# Fitting a minibinder to a polyketide cyclase

How do you cover a greasy patch of protein when charged groups sit right beside it? That is the problem posed by our target, a polyketide cyclase from Streptosporangiaceae. The site combines a helical stretch rich in leucine and methionine with neighbouring strands, loops and several arginines. Nonpolar surfaces generally benefit from being buried, while charges pay a price for leaving water.

Here is the target: MRTSTTIAAPASTIWAALLDIERWPDWTGTVTAAAWLDAGPTRTGRRARLTQPRLGTAEWEITEHDPERSFSWARRSAGVVTVGGHVLSPSPGGGTTLTLSIDHSGPLAGMVRLLTDRLTRRYIDTEARGLKAHCER

And here is our starting minibinder, 67 residues long: MSEELEEFVKYLSSGKALKNWKKDPKAREEIRKFYRKLVKDIYDDGLSEEEIEEEIAAFFRFLESLS

Folding the sequences together gives this model.
Amino acid sequence: MRTSTTIAAPASTIWAALLDIERWPDWTGTVTAAAWLDAGPTRTGRRARLTQPRLGTAEWEITEHDPERSFSWARRSAGVVTVGGHVLSPSPGGGTTLTLSIDHSGPLAGMVRLLTDRLTRRYIDTEARGLKAHCER
Amino acid sequence: MSEELEEFVKYLSSGKALKNWKKDPKAREEIRKFYRKLVKDIYDDGLSEEEIEEEIAAFFRFLESLS
């Protein structure tokens, strides 16, 4: 599952907002609280705690990081791994294309997708719009 | 709600539930009741009874696909 939007801002501006996860509640209602659990720069293995309406609190661990271009993080539970992707790419007409993605894998991924699909679609669409509005103000 | 989802995932991952539900009406009904509760909790009772039944039916089709 993924959504894309074009943002009239440089990739560096959008990237700074993405990594400042404690401020995510300021521009999206899909996150009520977020904090990095590990000090230091963002890198593979850095952990975050996120609290989201209906989904509760979960720990996410960075699994892929390419500064100002992309990062992914994973939430792990028995039978399911959920990966959240964040990609910035140049837009042909100027600005930056943001792509957000959510993917489930494991034996019970199909069940988690069925159960949460409507909520997850609403969340990533809201996050994309919120970040766009935030960076274009 | 995430604790209940974790419990359900552990229950299904045990393997016994997935093997028994076709043969045992009580096992099937237990799975149905648990899943129904999860659907209602996730959507904060924002789904109609018809929509809930559609979610449950889709879940049992998913279970069939696991062979």

Every structure and binding outcome here is computed; nothing has been measured. Each candidate is made from the best design so far, which we will call the incumbent, and compared with it.

## Glu6→Asp

We begin in the binder's first helix, where Glu6 rests against the target's Ser77. Swapped into the incumbent, Glu6→Asp makes no appreciable difference to predicted binding.

Aspartate keeps the charge on a shorter side chain and only grazes the target's Arg75 and Ser77. Close packing on that serine apparently contributes little in this design. We keep Glu6.

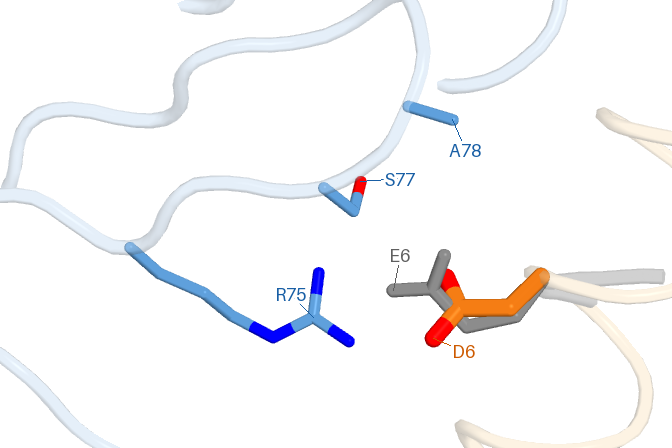
Glu6→Asp, with the old side chain in gray, the new one in orange, and target residues Arg75, Ser77 and Ala78 in blue. These views use one predicted model apiece and draw its polar contacts as dashes; the text goes by what most predictions agree on, which may be fewer bonds.

## Asp41→Ile and Asp44→Gly

The binder's Asp41, in helix 3, brushes the target's Arg54, while Asp44, in the following loop, packs against that arginine and forms a salt bridge with it. This candidate combines Asp41→Ile with Asp44→Gly. The predicted effect on target engagement is an improvement.

Both new residues touch Arg54 only lightly, and the salt bridge is gone. Elsewhere, the binder's Ser2 gains a hydrogen bond to the backbone of target Thr57. Perhaps the binder settles more comfortably, but we cannot credit either mutation alone. Both go into the new incumbent.

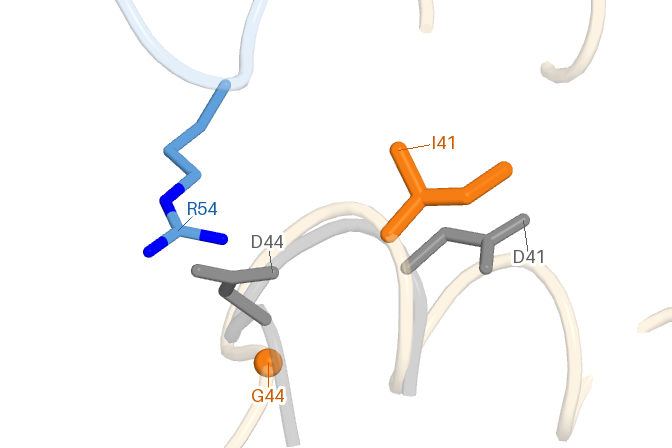
Asp41→Ile and Asp44→Gly beside the target's Arg54.

## Leu12→Tyr

Leu12, in the binder's first helix, just reaches Leu108 in a target loop. After Leu12→Tyr, modelled binding is reduced.

The ring does pack against Leu108, and the binder's Tyr43 and Leu47 pick up contacts with target Arg118. However, binder Ser2 loses its hydrogen bond to target Thr57. The larger residue may shift the binder, gaining contact in one place at a cost in another. Leu12 stays.

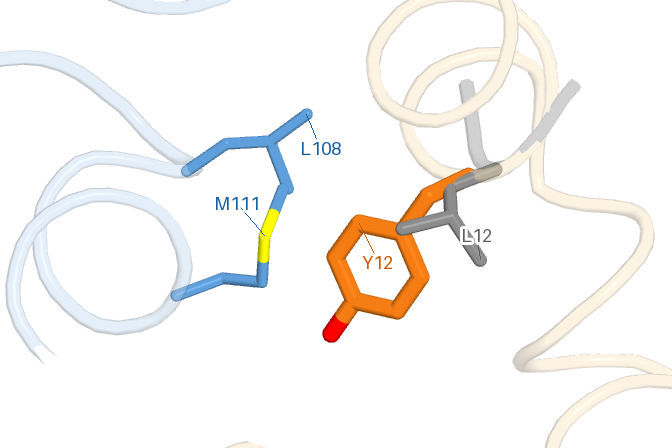
Leu12→Tyr with the target's Leu108 and Met111.

## Lys16→Glu

Lys16 sits in the binder's second helix and has no consistent contact with the target. With the charge reversal Lys16→Glu, predicted binding worsens sharply.

The candidate cannot be placed reliably on the target, and the contacts do not explain why. An effect on the binder's own fold or charge balance is possible. We retain Lys16.

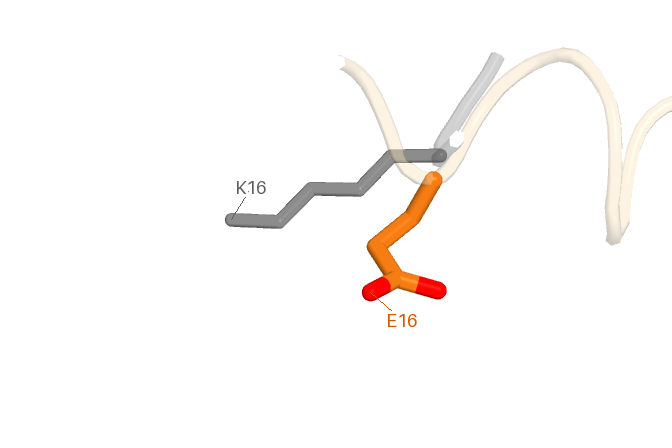
Lys16→Glu, with no target residue near enough to be drawn.

## Met1→Tyr

At the binder's amino terminus, Met1 lies against Leu55 on a target strand. The thing to know about Met1→Tyr is that it weakens the predicted interaction.

Tyr1 packs against the target's Leu55 and Thr116 and makes a backbone-to-backbone hydrogen bond with Leu55, while binder Leu47 reaches target Arg118. Yet binder Ser2 lets go of target Thr57, and binder Leu5 leaves target Met111. Accommodating the ring may displace the first helix, and we stay with Met1.

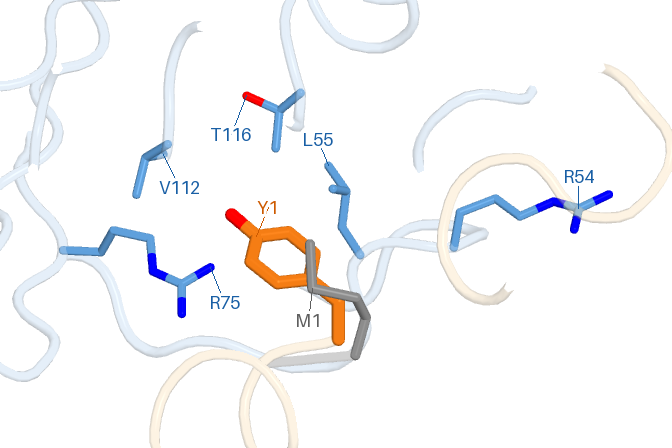
Met1→Tyr among target residues Arg54, Leu55, Arg75, Val112 and Thr116.

## Tyr43→Phe

Tyr43, in the binder's third helix, hydrogen-bonds to the backbone of target Leu115 and leans on target Arg118 and Leu119. Tyr43→Phe removes just the hydroxyl. Introduced into the incumbent, it is predicted to impair binding severely.

No trustworthy bound arrangement emerges. The likely lesson is that this position needs a polar group able to engage the target, which a bare ring cannot supply. The incumbent stands.

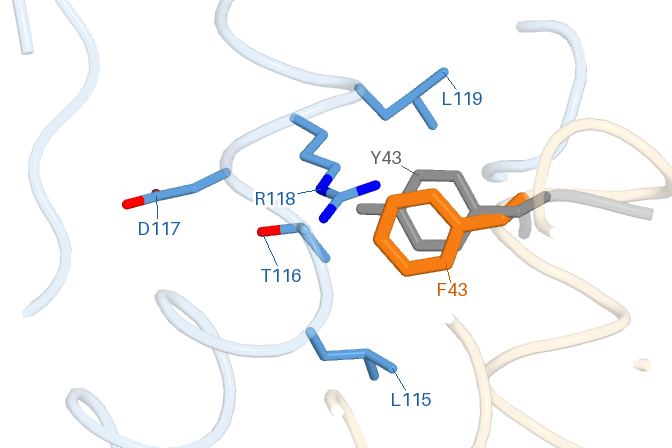
Tyr43→Phe laid onto the earlier design's pose, with target residues Leu115, Thr116, Asp117, Arg118 and Leu119.

## Leu12→Met

We return to binder Leu12 and its glancing contact with target Leu108, this time with Leu12→Met. The computed effect is reduced engagement relative to the incumbent.

Methionine merely skims target Met111. The binder loses both Ser2's hydrogen bond to target Thr57 and Leu5's packing on Met111. Since tyrosine also fares worse, leucine's compact, branched shape may help seat the first helix. We keep it.

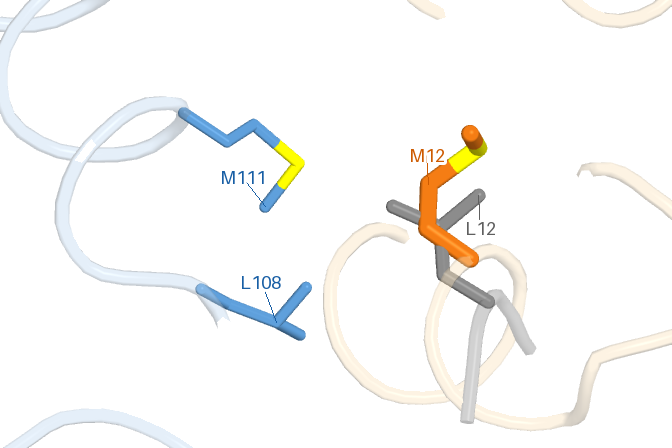
Leu12→Met near the target's Leu108 and Met111.

## Val9→Tyr and Ile42→Gln

Val9, in binder helix 1, contacts the target's Ala78 and Leu108. Ile42, in binder helix 3, contacts the target's Leu115 and Leu119. After Val9→Tyr and Ile42→Gln together, expected binding is greatly reduced.

There is no dependable complex to inspect. Tyrosine might crowd its surroundings, and glutamine puts a polar amide against leucines, so either or both could be responsible. Neither is carried forward.

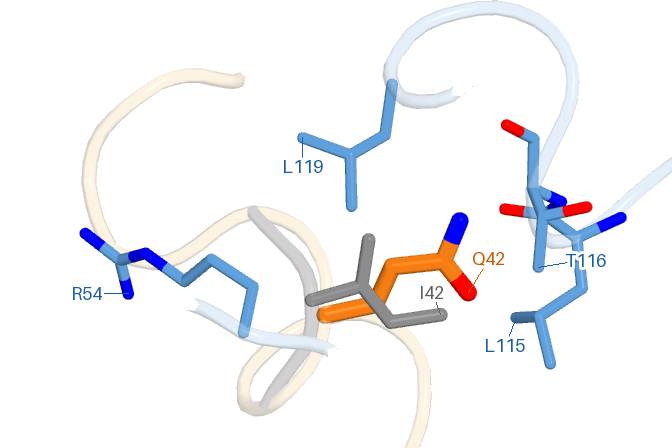
Ile42→Gln laid onto the earlier design's pose, with target residues Arg54, Leu115, Thr116 and Leu119.

## Val9→Leu

Now Val9→Leu adds one carbon to the binder side chain that meets the target's Ala78 and Leu108. With this mutation, predicted binding improves substantially.

Leu9 keeps those partners and also reaches the target's Val80 and Met111. Binder Glu6 gains a salt bridge with target Arg75, although binder Tyr43 slips off target Leu119. Leucine probably fills nonpolar space that valine leaves open between the target's strand and helix. This candidate becomes the incumbent.

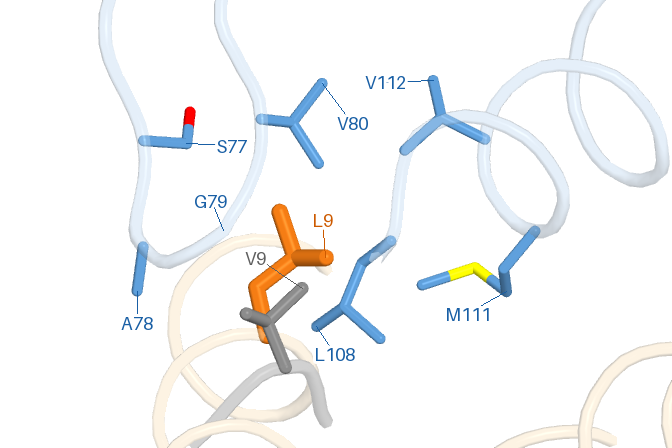
Val9→Leu with target residues Ser77, Ala78, Gly79, Val80, Leu108, Met111 and Val112.

## Ile42→Gln and Phe62→Gln

Binder Ile42 sits on the target's Leu115 and Leu119, while Phe62, in binder helix 4, covers the target's Leu108, Gly110, Met111 and Leu114. What matters about pairing Ile42→Gln with Phe62→Gln is that it greatly weakens the modelled interaction.

The binder finds no convincing placement. Burying amides against largely nonpolar surface plausibly costs their hydrogen bonds to water with little in return, though we cannot apportion the damage. Both mutations are dropped.

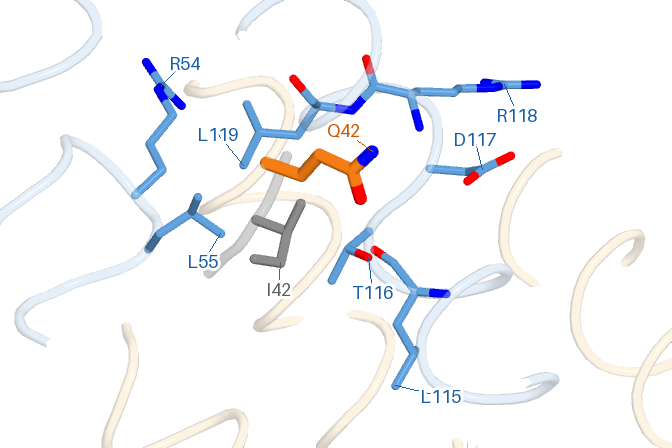
Ile42→Gln with target residues Arg54, Leu55, Leu115, Thr116, Asp117, Arg118 and Leu119.

## Phe8→Leu

In the binder's first helix, Phe8 lays its ring against target Met111. Placed in the incumbent, Phe8→Leu impairs predicted binding.

Leucine still contacts Met111, but the binder's Tyr35 no longer does, and a new contact between binder Ala58 and target Leu114 seems not to compensate. Aromatic rings pair well with methionine's polarizable sulfur, and this one may also organize its neighbours. Phe8 remains.

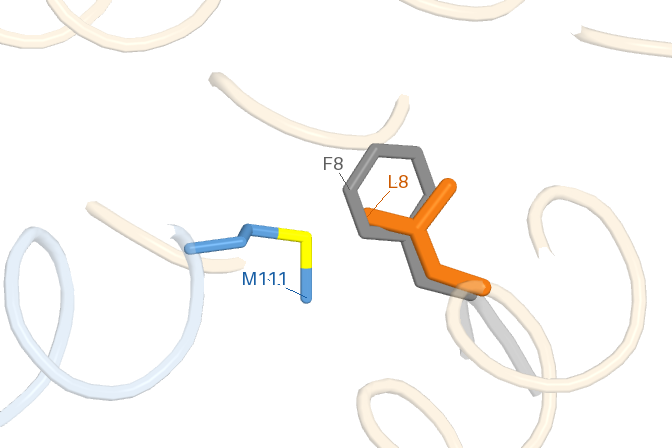
Phe8→Leu beside the target's Met111.

## Ile42→Val

Ile42→Val trims one carbon from the binder residue resting on the target's Leu115 and Leu119. Computed target engagement is comparable to the incumbent's.

Valine maintains contact with both leucines, suggesting that a branched nonpolar side chain suffices even when slightly smaller. With no clear gain, we keep Ile42.

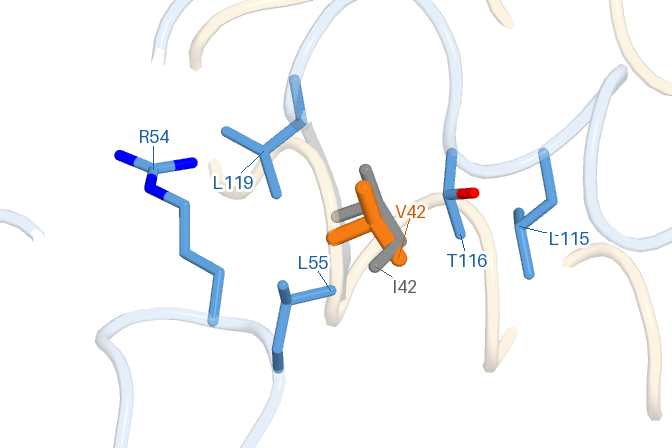
Ile42→Val with target residues Arg54, Leu55, Leu115, Thr116 and Leu119.

## Phe8→Val

Back at binder Phe8, the mutation Phe8→Val puts a short, branched group where the ring meets target Met111. Predicted binding after this change is much reduced.

Valine makes no lasting target contact. Binder Tyr35 loses target Met111, and binder Phe62 loses target Leu108, although the binder's Ala58 and Phe59 now touch target Leu114. The decline from phenylalanine through leucine to valine suggests that this position needs bulk and reach. We keep the ring.

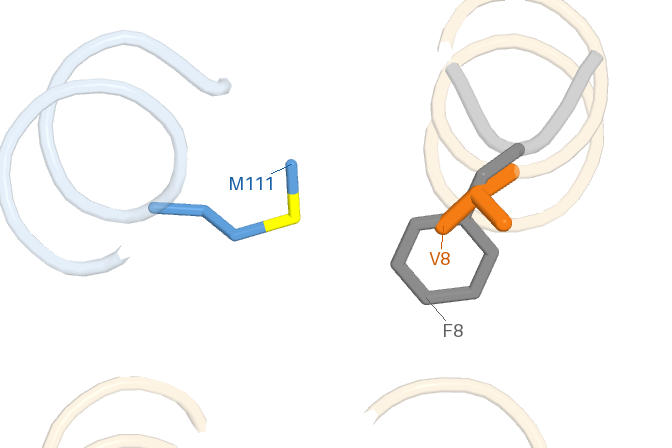
Phe8→Val beside the target's Met111.

## Tyr35→His

Tyr35, in the binder's third helix, spans Met111 and Leu115 on the target helix. With Tyr35→His, modelled binding worsens markedly.

Histidine retains only a faint contact with Leu115, while binder Tyr43 now packs against that leucine. The smaller, more polar ring probably covers this greasy surface poorly. Tyr35 stays.

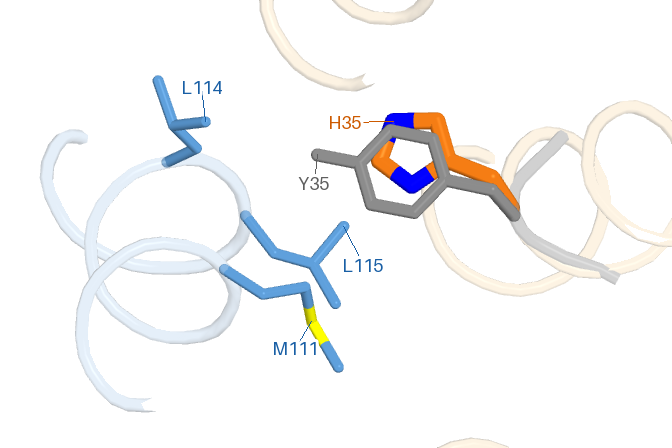
Tyr35→His with the target's Met111, Leu114 and Leu115.

## Phe59→Gln and Phe62→Leu

In binder helix 4, Phe59 touches target Met111, and Phe62 spreads across the target's Leu108, Gly110, Met111 and Leu114. The point about combining Phe59→Gln with Phe62→Leu is that the predicted interaction becomes far weaker.

Gln59 hydrogen-bonds to Met111's backbone and packs against Met111 and Leu114, while Leu62 keeps only Gly110 and Met111. Binder Leu9 moves from Met111 to target Val112, and the binder's Leu12 and Leu63 close in on Met111. This rearrangement apparently cannot replace the broad aromatic faces, though neither mutation is tested alone. Both are set aside.

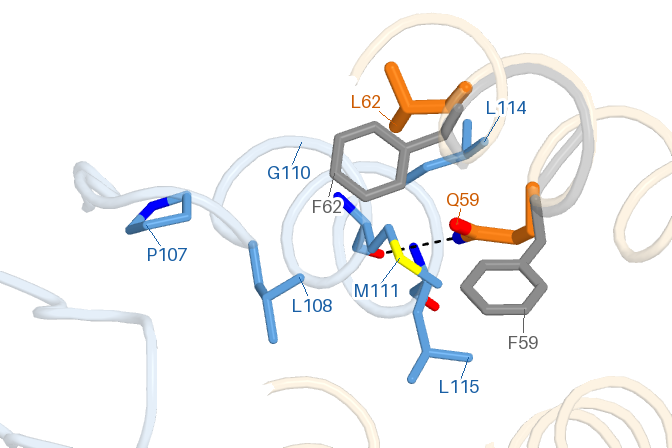
Phe59→Gln and Phe62→Leu with target residues Pro107, Leu108, Gly110, Met111, Leu114 and Leu115.

## Lys10→Glu

Lys10, in the binder's first helix, makes only passing contact with target Ala78. Swapped into the incumbent, Lys10→Glu leaves expected binding essentially unaltered.

Glutamate brushes Ala78 just as lightly. Neither residue forms a salt bridge with the target, which may explain why the sign of the charge matters so little. Lys10 is retained.

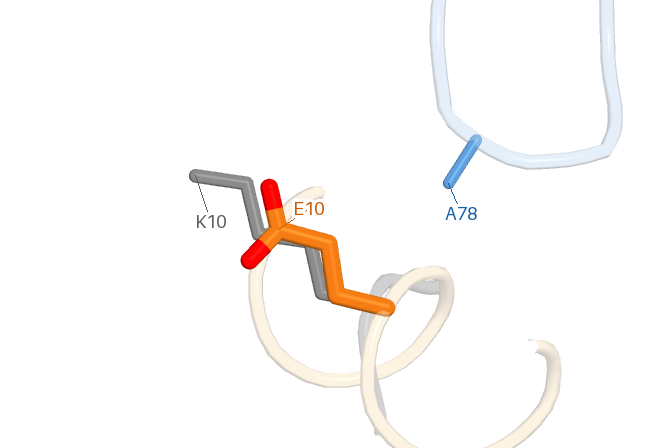
Lys10→Glu near the target's Ala78.

## Tyr43→Asp

In the incumbent, binder Tyr43 hydrogen-bonds to the backbone of target Leu115 and rests against target Arg118. The predicted effect of Tyr43→Asp is improved engagement.

Aspartate trades those contacts for a salt bridge with Arg118. Binder Ile41 gains a backbone hydrogen bond to target Arg54, binder Glu55 packs against Arg118, and binder Ala58 contacts target Leu114 as binder Phe62 leaves it. Recall that phenylalanine fares badly here: the ring appears dispensable, provided a polar group engages the target. Asp43 joins the incumbent.

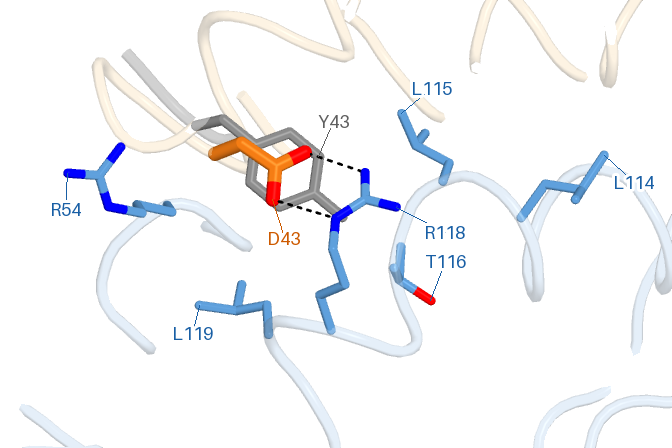
Tyr43→Asp with target residues Arg54, Leu114, Leu115, Thr116, Arg118 and Leu119.

## What this target asks of a binder

The best design overall carries Val9→Leu, Asp41→Ile, Tyr43→Asp and Asp44→Gly, and it is predicted to bind far better than our starting point.

Its sequence is: MSEELEEFLKYLSSGKALKNWKKDPKAREEIRKFYRKLVKIIDGDGLSEEEIEEEIAAFFRFLESLS

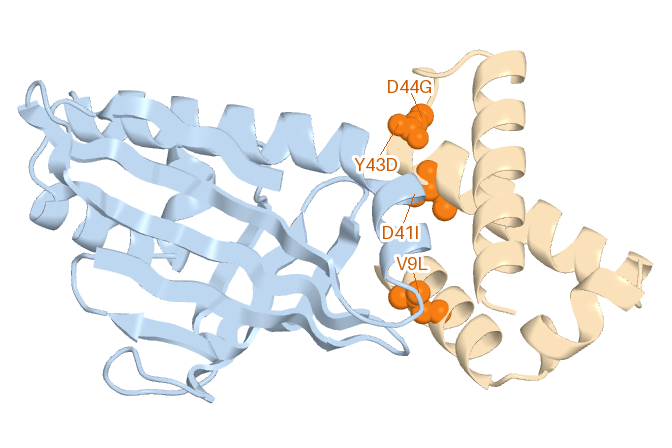
The whole final complex, with the target in pale blue, the binder in pale orange, and side chains that differ from the start as orange spheres.

The predictions favor an aromatic enclosure around the target's Met111, built from the binder's Phe8, Tyr35, Phe59 and Phe62. Single mutations support large rings at positions 8 and 35, whereas the evidence for 59 and 62 comes only from paired changes. Beside them, binder position 9 does best with leucine, long enough to reach the target's Val80 and Met111. Position 42 accepts isoleucine or valine against the target's Leu115 and Leu119.

Around that core, the predictions favor well-placed polar partners. The binder's Asp43 and Glu55 pair with target Arg118, binder Glu6 pairs with target Arg75, and binder Ser2 hydrogen-bonds to the target backbone at Leu55 and Thr57. An arginine does not always need an acid, however: near target Arg54, the binder's Ile41 and Gly44 together are preferred to the original aspartates.

What should we avoid? The models argue against shrinking the rings around target Met111, bringing polar side chains into the greasy core, or leaving a bare phenyl ring at binder position 43. They also discourage tyrosine at binder position 1, tyrosine or methionine at 12, and glutamate at 16, even though that position lies off the interface. The favored binder covers the nonpolar centre snugly and places its charges where the target's rim can answer them.